# Nanobody variants against the CPB1 domain of PLK4

The nanobody covered a surface of the cryptic POLO box 1 (CPB1) domain of the kinase PLK4 from Nematostella vectensis, where a helix bearing aromatic, aliphatic and lysine side chains lay beside strands and a loop. All structures and binding effects described here were predicted computationally, and none was measured.

Target sequence: SLGELTEPLNAERLRPIRQKTRNAVVSITDEAEVCLEFLQQKGGQSIVTEVIRIASNGMKISVYQPSEAEKVLGSEPPLPPSAGNGSYLFPSLPSKYWKKYKYAAKFVQLVRKL

Starting nanobody (VHH) sequence: EVQLLESGGGEVQPGGSLRLSCAASGFTFSESVMSWYRQAPGKQREWVSTIMAWYALLYAESVKGRFTISRDNAKNTLYLQMSSLRAEDTAVYYCAKEHGFYEVQPAGVESWGQGTLVTVKP

Predicted starting complex, target first:
Amino acid sequence: SLGELTEPLNAERLRPIRQKTRNAVVSITDEAEVCLEFLQQKGGQSIVTEVIRIASNGMKISVYQPSEAEKVLGSEPPLPPSAGNGSYLFPSLPSKYWKKYKYAAKFVQLVRKL
Amino acid sequence: EVQLLESGGGEVQPGGSLRLSCAASGFTFSESVMSWYRQAPGKQREWVSTIMAWYALLYAESVKGRFTISRDNAKNTLYLQMSSLRAEDTAVYYCAKEHGFYEVQPAGVESWGQGTLVTVKP
């Protein structure tokens, strides 16, 4: 089940990894942030429609839509726009993002066992 | 309740290939995190590969490029395609259901299969 979030993820000291999945790109950046880039197919291109970026200690979560200049899937997660993104602390993360956060946390847990 | 049944093990020559299967029941397979582990004689059980929901794939460095994990959610079946097999791949291979997305629980496997033996001849 999707119970309450009780502990933030921790991606500190993990090496970068980037993997395209069916619905998203899952990555750990050079700064050990965990990113989910959600995808749509549009005109033969993968378009990033939403990014969830989680700080390495799991406490700060940014949710945003990439700018037009960065929405086409690239080699790195799109940067947040200057305004209009959501920023949350872990204890206040809206429940609509809990499944996605838990997915990222499980990914981190598994990568750490490598 | 949770049942995991491996098959497909056997003897193979070095450089050969085998495909392992794991029939799963008793849980929502399509949302599960599933893994293969292996245990060689006299050694600790070691992680081989994991497939998450949304088909994220992770591999131990020792098998990367040679093994492919996959799932068929319609058949509730997990697979491991092994190629370029080496003597050090000889082990009992276990299908495993990992604890789900909630990571507050201890890391580790929720349920194990019985295992299937893979022997790579010297």

Numbering is sequential along each chain and follows no antibody scheme. The target's helix presented Y103, K106, F107, Q109, L110 and K113, with L114 just beyond. Its strands supplied Q19, A24, V26 and F38, and its loop T21, R22 and N23. Each mutant was built on, and compared with, the best design so far, called the working design.

## CDR2 and CDR3 around target Y103

The first mutant combined A to D at position 53, Y to E at position 55 and F to E at position 101, and it ranked lower. In the starting binder, the A53 backbone hydrogen-bonded to target Y103, Y55 rested on target R22, and F101 lay against target K99, K102, Y103 and K106. The mutant could not be placed reliably, so lost aromatic packing was only a possible cause.

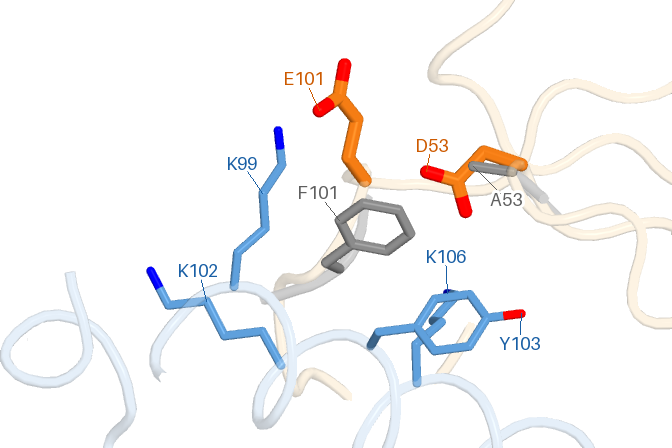
F to E at position 101 and A to D at position 53, with old side chains gray, new ones orange, and target K99, K102, Y103 and K106 blue. The close-ups each come from a single predicted structure, whose polar contacts are dashed; a bond that most other predictions lack is treated as absent in the text.

Pairing A to D at position 53 with E to I at position 98 was predicted to be deleterious. Binder E98 had only grazed target K106 and K113. Removing an acid near these lysines may have cost some attraction, but the modelled arrangement was too uncertain to tell.

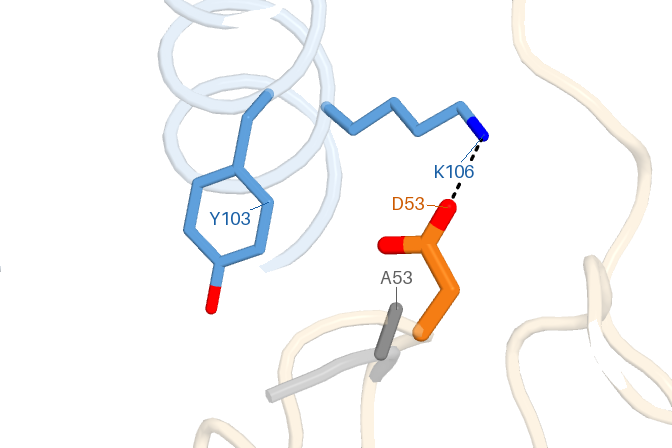
A to D at position 53, with target Y103 and K106.

A mutant with W to D at position 54, E to V at position 103 and G to S at position 108 ranked about the same. Binder W54 had lain against target N23, F38 and Y103. The aspartate kept the main-chain hydrogen bond to target R22 and bonded to T21 and Y103. Binder V103 reached target E4, and binder S108 hydrogen-bonded to target K113. New polar contacts may have offset the lost ring.

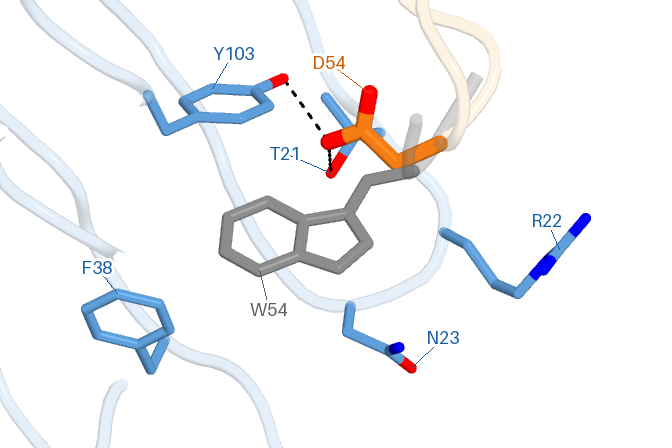
W to D at position 54, with target T21, R22, N23, F38 and Y103.

Together, A to D at position 53, W to D at position 54 and Y to G at position 102 were predicted to be neutral. The binder shifted, with D53 hydrogen-bonding to target Y103 and D54 forming a salt bridge with target R22. Binder position 102 stayed marginal, while CDR3 lost packing against target T6 and Q109, perhaps cancelling the gains.

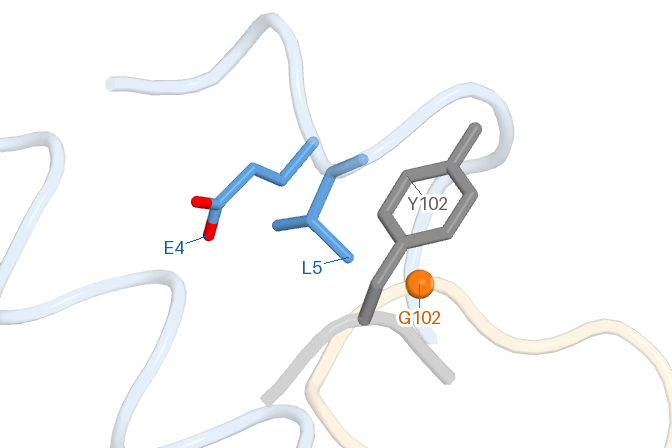
Y to G at position 102, with target E4 and L5 and the old binder superimposed on the new pose.

The combination of A to F at position 53, W to L at position 54 and L to V at position 58 ranked far worse. Binder L58 had touched target F107, L110 and V111, a hydrophobic patch that a shorter valine might not reach. No dependable pose emerged, and the edits could not be judged separately. The starting sequence remained the working design.

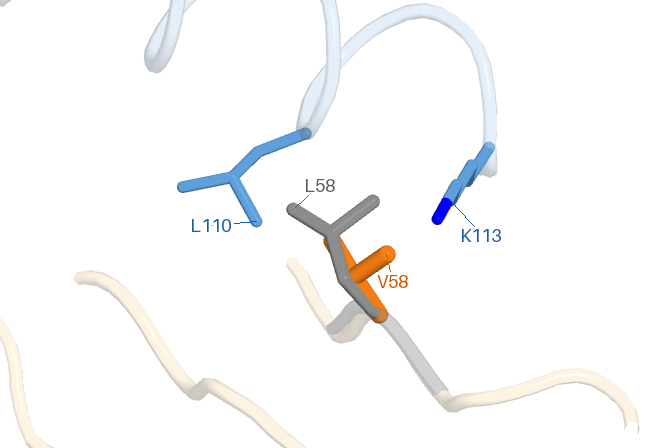
L to V at position 58, with target L110 and K113 and the old binder overlaid on the new pose.

## Between the strands and the helix

With A to L at position 56 and V to L at position 104, the nanobody was predicted to bind far better. Binder A56 had scarcely reached the target, whereas L56 fitted against target T21, V26, Y103 and F107. Binder position 104 traded target T6 for E4 and L5. Filling the largely nonpolar space between strand and helix was a plausible explanation, although neither leucine was tested alone. Both entered the working design.

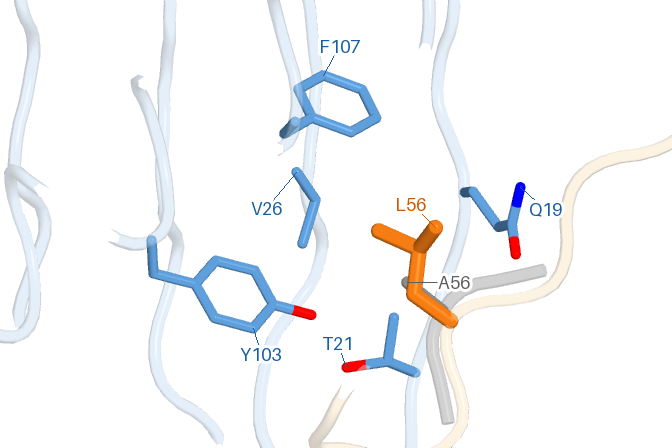
A to L at position 56, with target Q19, T21, V26, Y103 and F107.

## The helix face around target K106

Changing F to E at position 101 gave a mutant that ranked worse. The glutamate still touched target K102 and K106 but lost the ring's contacts with target K99 and Y103. The backbone hydrogen bond from binder H99 to target K106 also disappeared. In this pose, a complementary charge apparently could not replace broad aromatic packing.

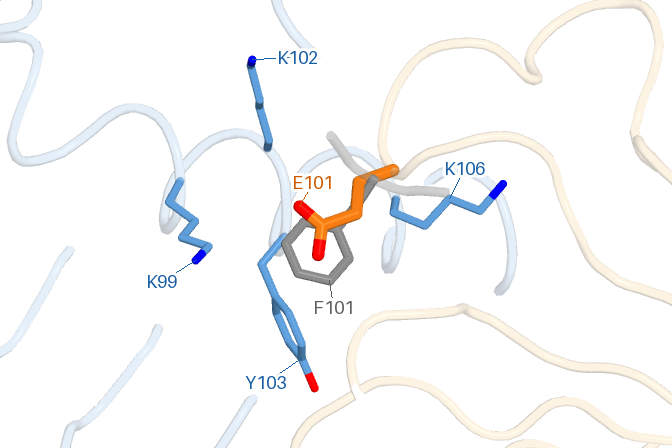
F to E at position 101, with target K99, K102, Y103 and K106.

On its own, M to D at position 52 was predicted to be deleterious. The methionine had leaned on target Y103 and K106, while the aspartate touched and hydrogen-bonded to Y103 without pairing with the lysine. The binder shifted and lost contacts from V33 to target K106 and from Y37 and W47 to target K113, which may have outweighed its gains.

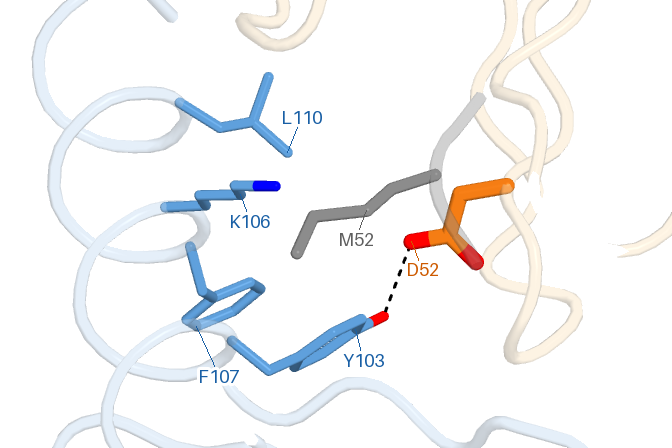
M to D at position 52, with target Y103, K106, F107 and L110.

A mutant joining M to D at position 52, A to D at position 53 and Y to G at position 102 ranked higher and became the working design. In a shifted pose, both aspartates formed salt bridges with target K106, and D52 hydrogen-bonded to target Y103. Binder position 102 gave up its contacts with target K99. Elsewhere in CDR3, E103 paired with target K113, and L104 settled on target L110 and L114.

Glycine may have let the loop rearrange while the acids engaged the lysine. Since D52 alone had ranked lower, the benefit appeared to depend on the combination.

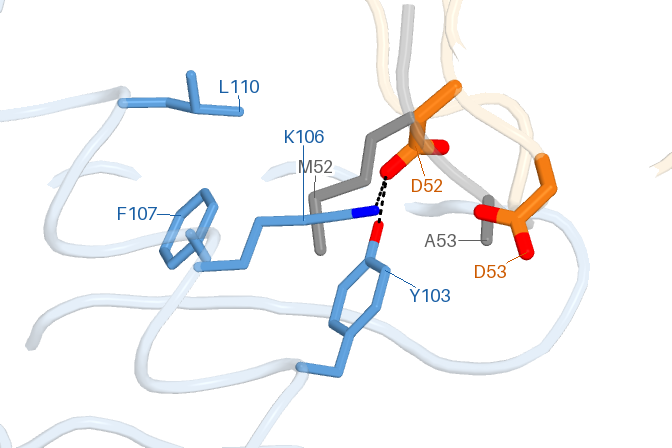
M to D at position 52 and A to D at position 53, with target Y103, K106, F107 and L110.

## The target's R22 loop and helix lysines

Combining W to D at position 54 with F to E at position 101 produced a mutant predicted to bind far worse. Binder position 54 lost its main-chain bond to target R22 and its packing against N23 and F38, pairing instead with target K106. Binder position 101 left target K106 and Q109. The added acids may have drawn the binder out of register, though neither could be blamed individually.

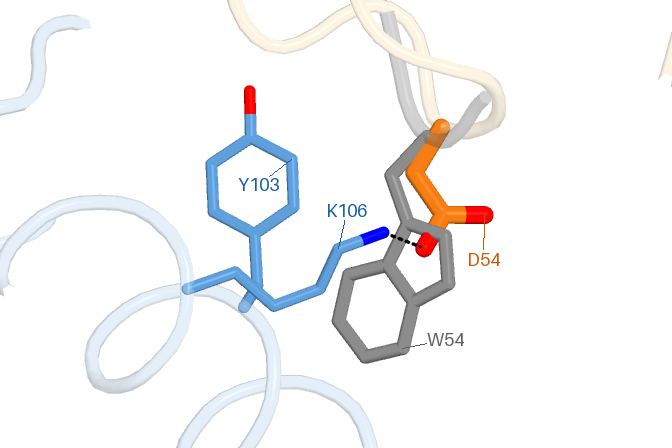
W to D at position 54, with target Y103 and K106 and the old binder superimposed on the new pose.

The single edit W to Q at position 54 was predicted to be neutral and was not kept. Glutamine preserved the main-chain bond to target R22 and the packing against target Y103, but lost N23 and F38. The large ring therefore seemed dispensable here, at least with an uncharged replacement.

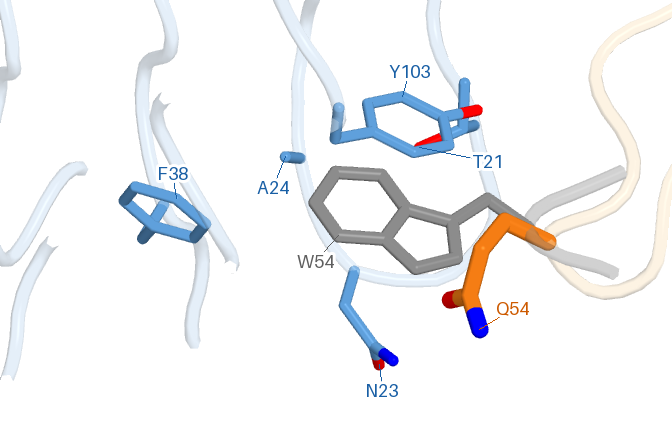
W to Q at position 54, with target T21, N23, A24, F38 and Y103.

After Y to E at position 55, the nanobody ranked better, and the edit joined the working design. The tyrosine had rested on target R22, whereas the glutamate only brushed target Q19, T21 and R22. Direct contacts did not explain the gain, although longer-range attraction to the arginine was possible.

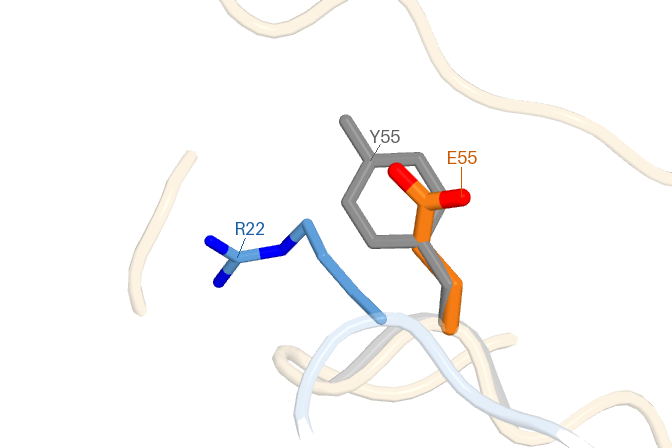
Y to E at position 55, with target R22.

Tried on this background, F to E at position 101 left the ranking about level and was not retained. Both side chains lay against target K106. The phenylalanine no longer spanned target K99, K102 and Y103, which may explain why replacing it mattered less than before.

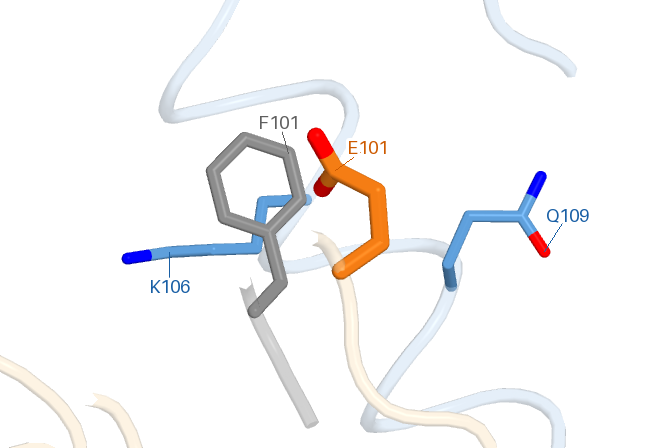
F to E at position 101, with target K106 and Q109.

A mutant carrying W to D at position 54, F to H at position 101 and E to V at position 103 ranked far lower. Binder D54 hydrogen-bonded to target T21 and N23 but lacked the tryptophan's packing against target V26, F38 and Y103. The histidine stayed on target K106, while the valine gave up the salt bridge to target K113. Edits at binder positions 54 and 103 had been tolerated together before that bridge existed, so its loss may have contributed.

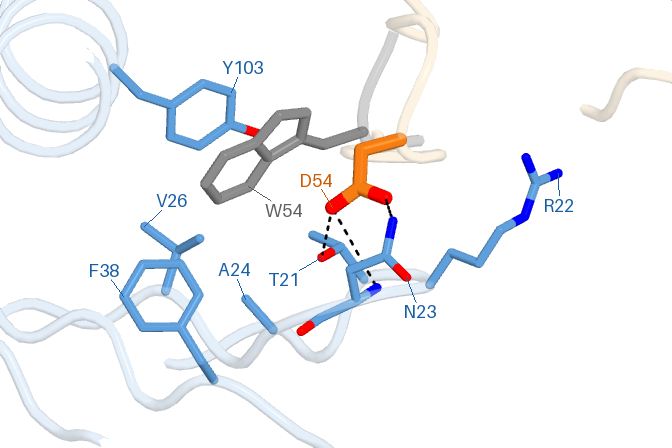
W to D at position 54, with target T21, R22, N23, A24, V26, F38 and Y103.

With F to Y at position 101, predicted binding was essentially unchanged. The tyrosine kept the contact with target K106 and also reached Q109, which suggested a tolerant position in this pose. The working design retained phenylalanine.

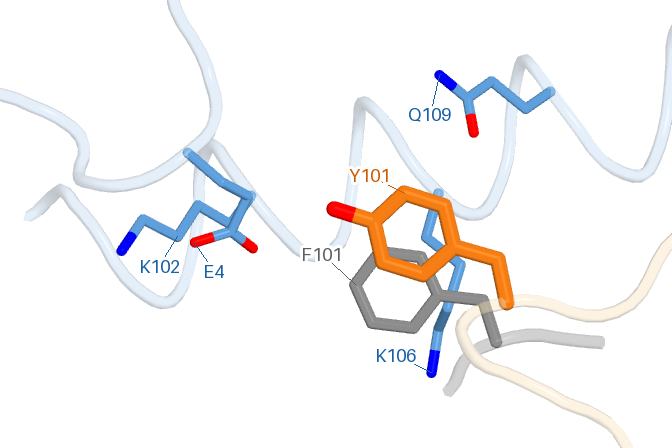
F to Y at position 101, with target E4, K102, K106 and Q109.

The pair W to E at position 54 and E to A at position 103 was predicted to be strongly deleterious. Binder E54 kept the main-chain bond to target R22 and touched target Y103, much as glutamine had, while alanine could not form the salt bridge to target K113. That comparison pointed to the new charge at position 54, the missing bridge, or both.

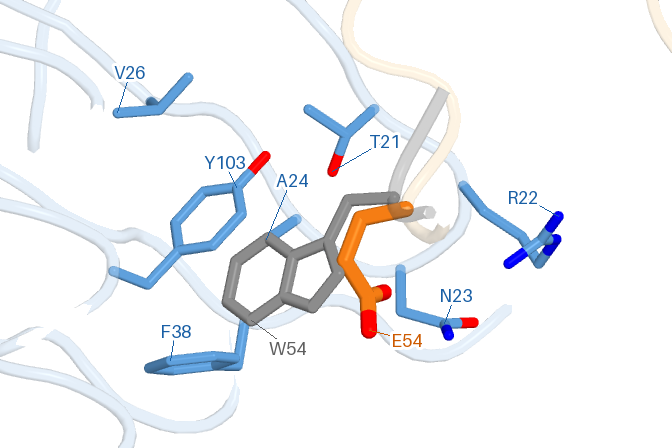
W to E at position 54, with target T21, R22, N23, A24, V26, F38 and Y103.

## The interface as a whole

The best design overall carried M to D at position 52, A to D at position 53, Y to E at position 55, A to L at position 56, Y to G at position 102 and V to L at position 104. It ranked far higher than the start, and its interface was modelled with confidence.

Final sequence: EVQLLESGGGEVQPGGSLRLSCAASGFTFSESVMSWYRQAPGKQREWVSTIDDWELLLYAESVKGRFTISRDNAKNTLYLQMSSLRAEDTAVYYCAKEHGFGELQPAGVESWGQGTLVTVKP

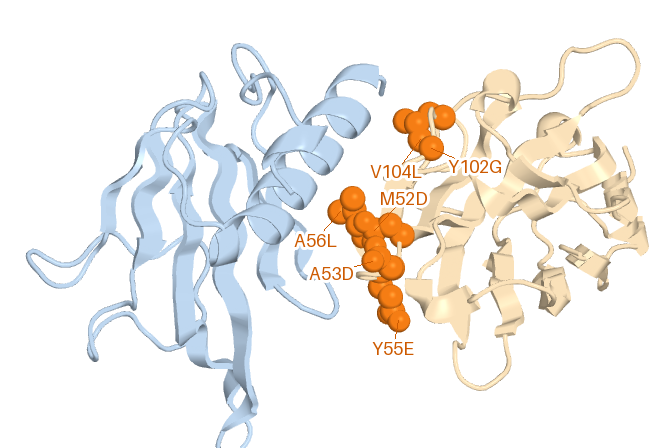
The final complex, with the target pale blue, the binder pale orange and side chains that differ from the start as orange spheres.

The predictions favored hydrophobic packing flanked by acids facing the target's lysines. Leucine suited binder position 56 against target Q19, T21 and F107, position 58 against target L110, and position 104 against target L110 and L114, with framework W47 also on L114. Binder D52 and D53 paired with target K106 in a design that also had G102, and binder E103 paired with target K113. Backbone hydrogen bonds tied binder positions 53 and 54 to target R22, and position 57 to target Q19.

At the binder's position 55, the predictions preferred glutamate to tyrosine. Position 54 accepted tryptophan or glutamine, and position 101 accepted phenylalanine, tyrosine or glutamate once the pose had shifted. The predictions disfavored introducing D52 alone, replacing F101 with an acid while its ring was broadly packed, and combining F53, L54 and V58. Once D52 and D53 were present, they also disfavored every combination with another acid at position 54, including those that removed the binder's acid facing target K113.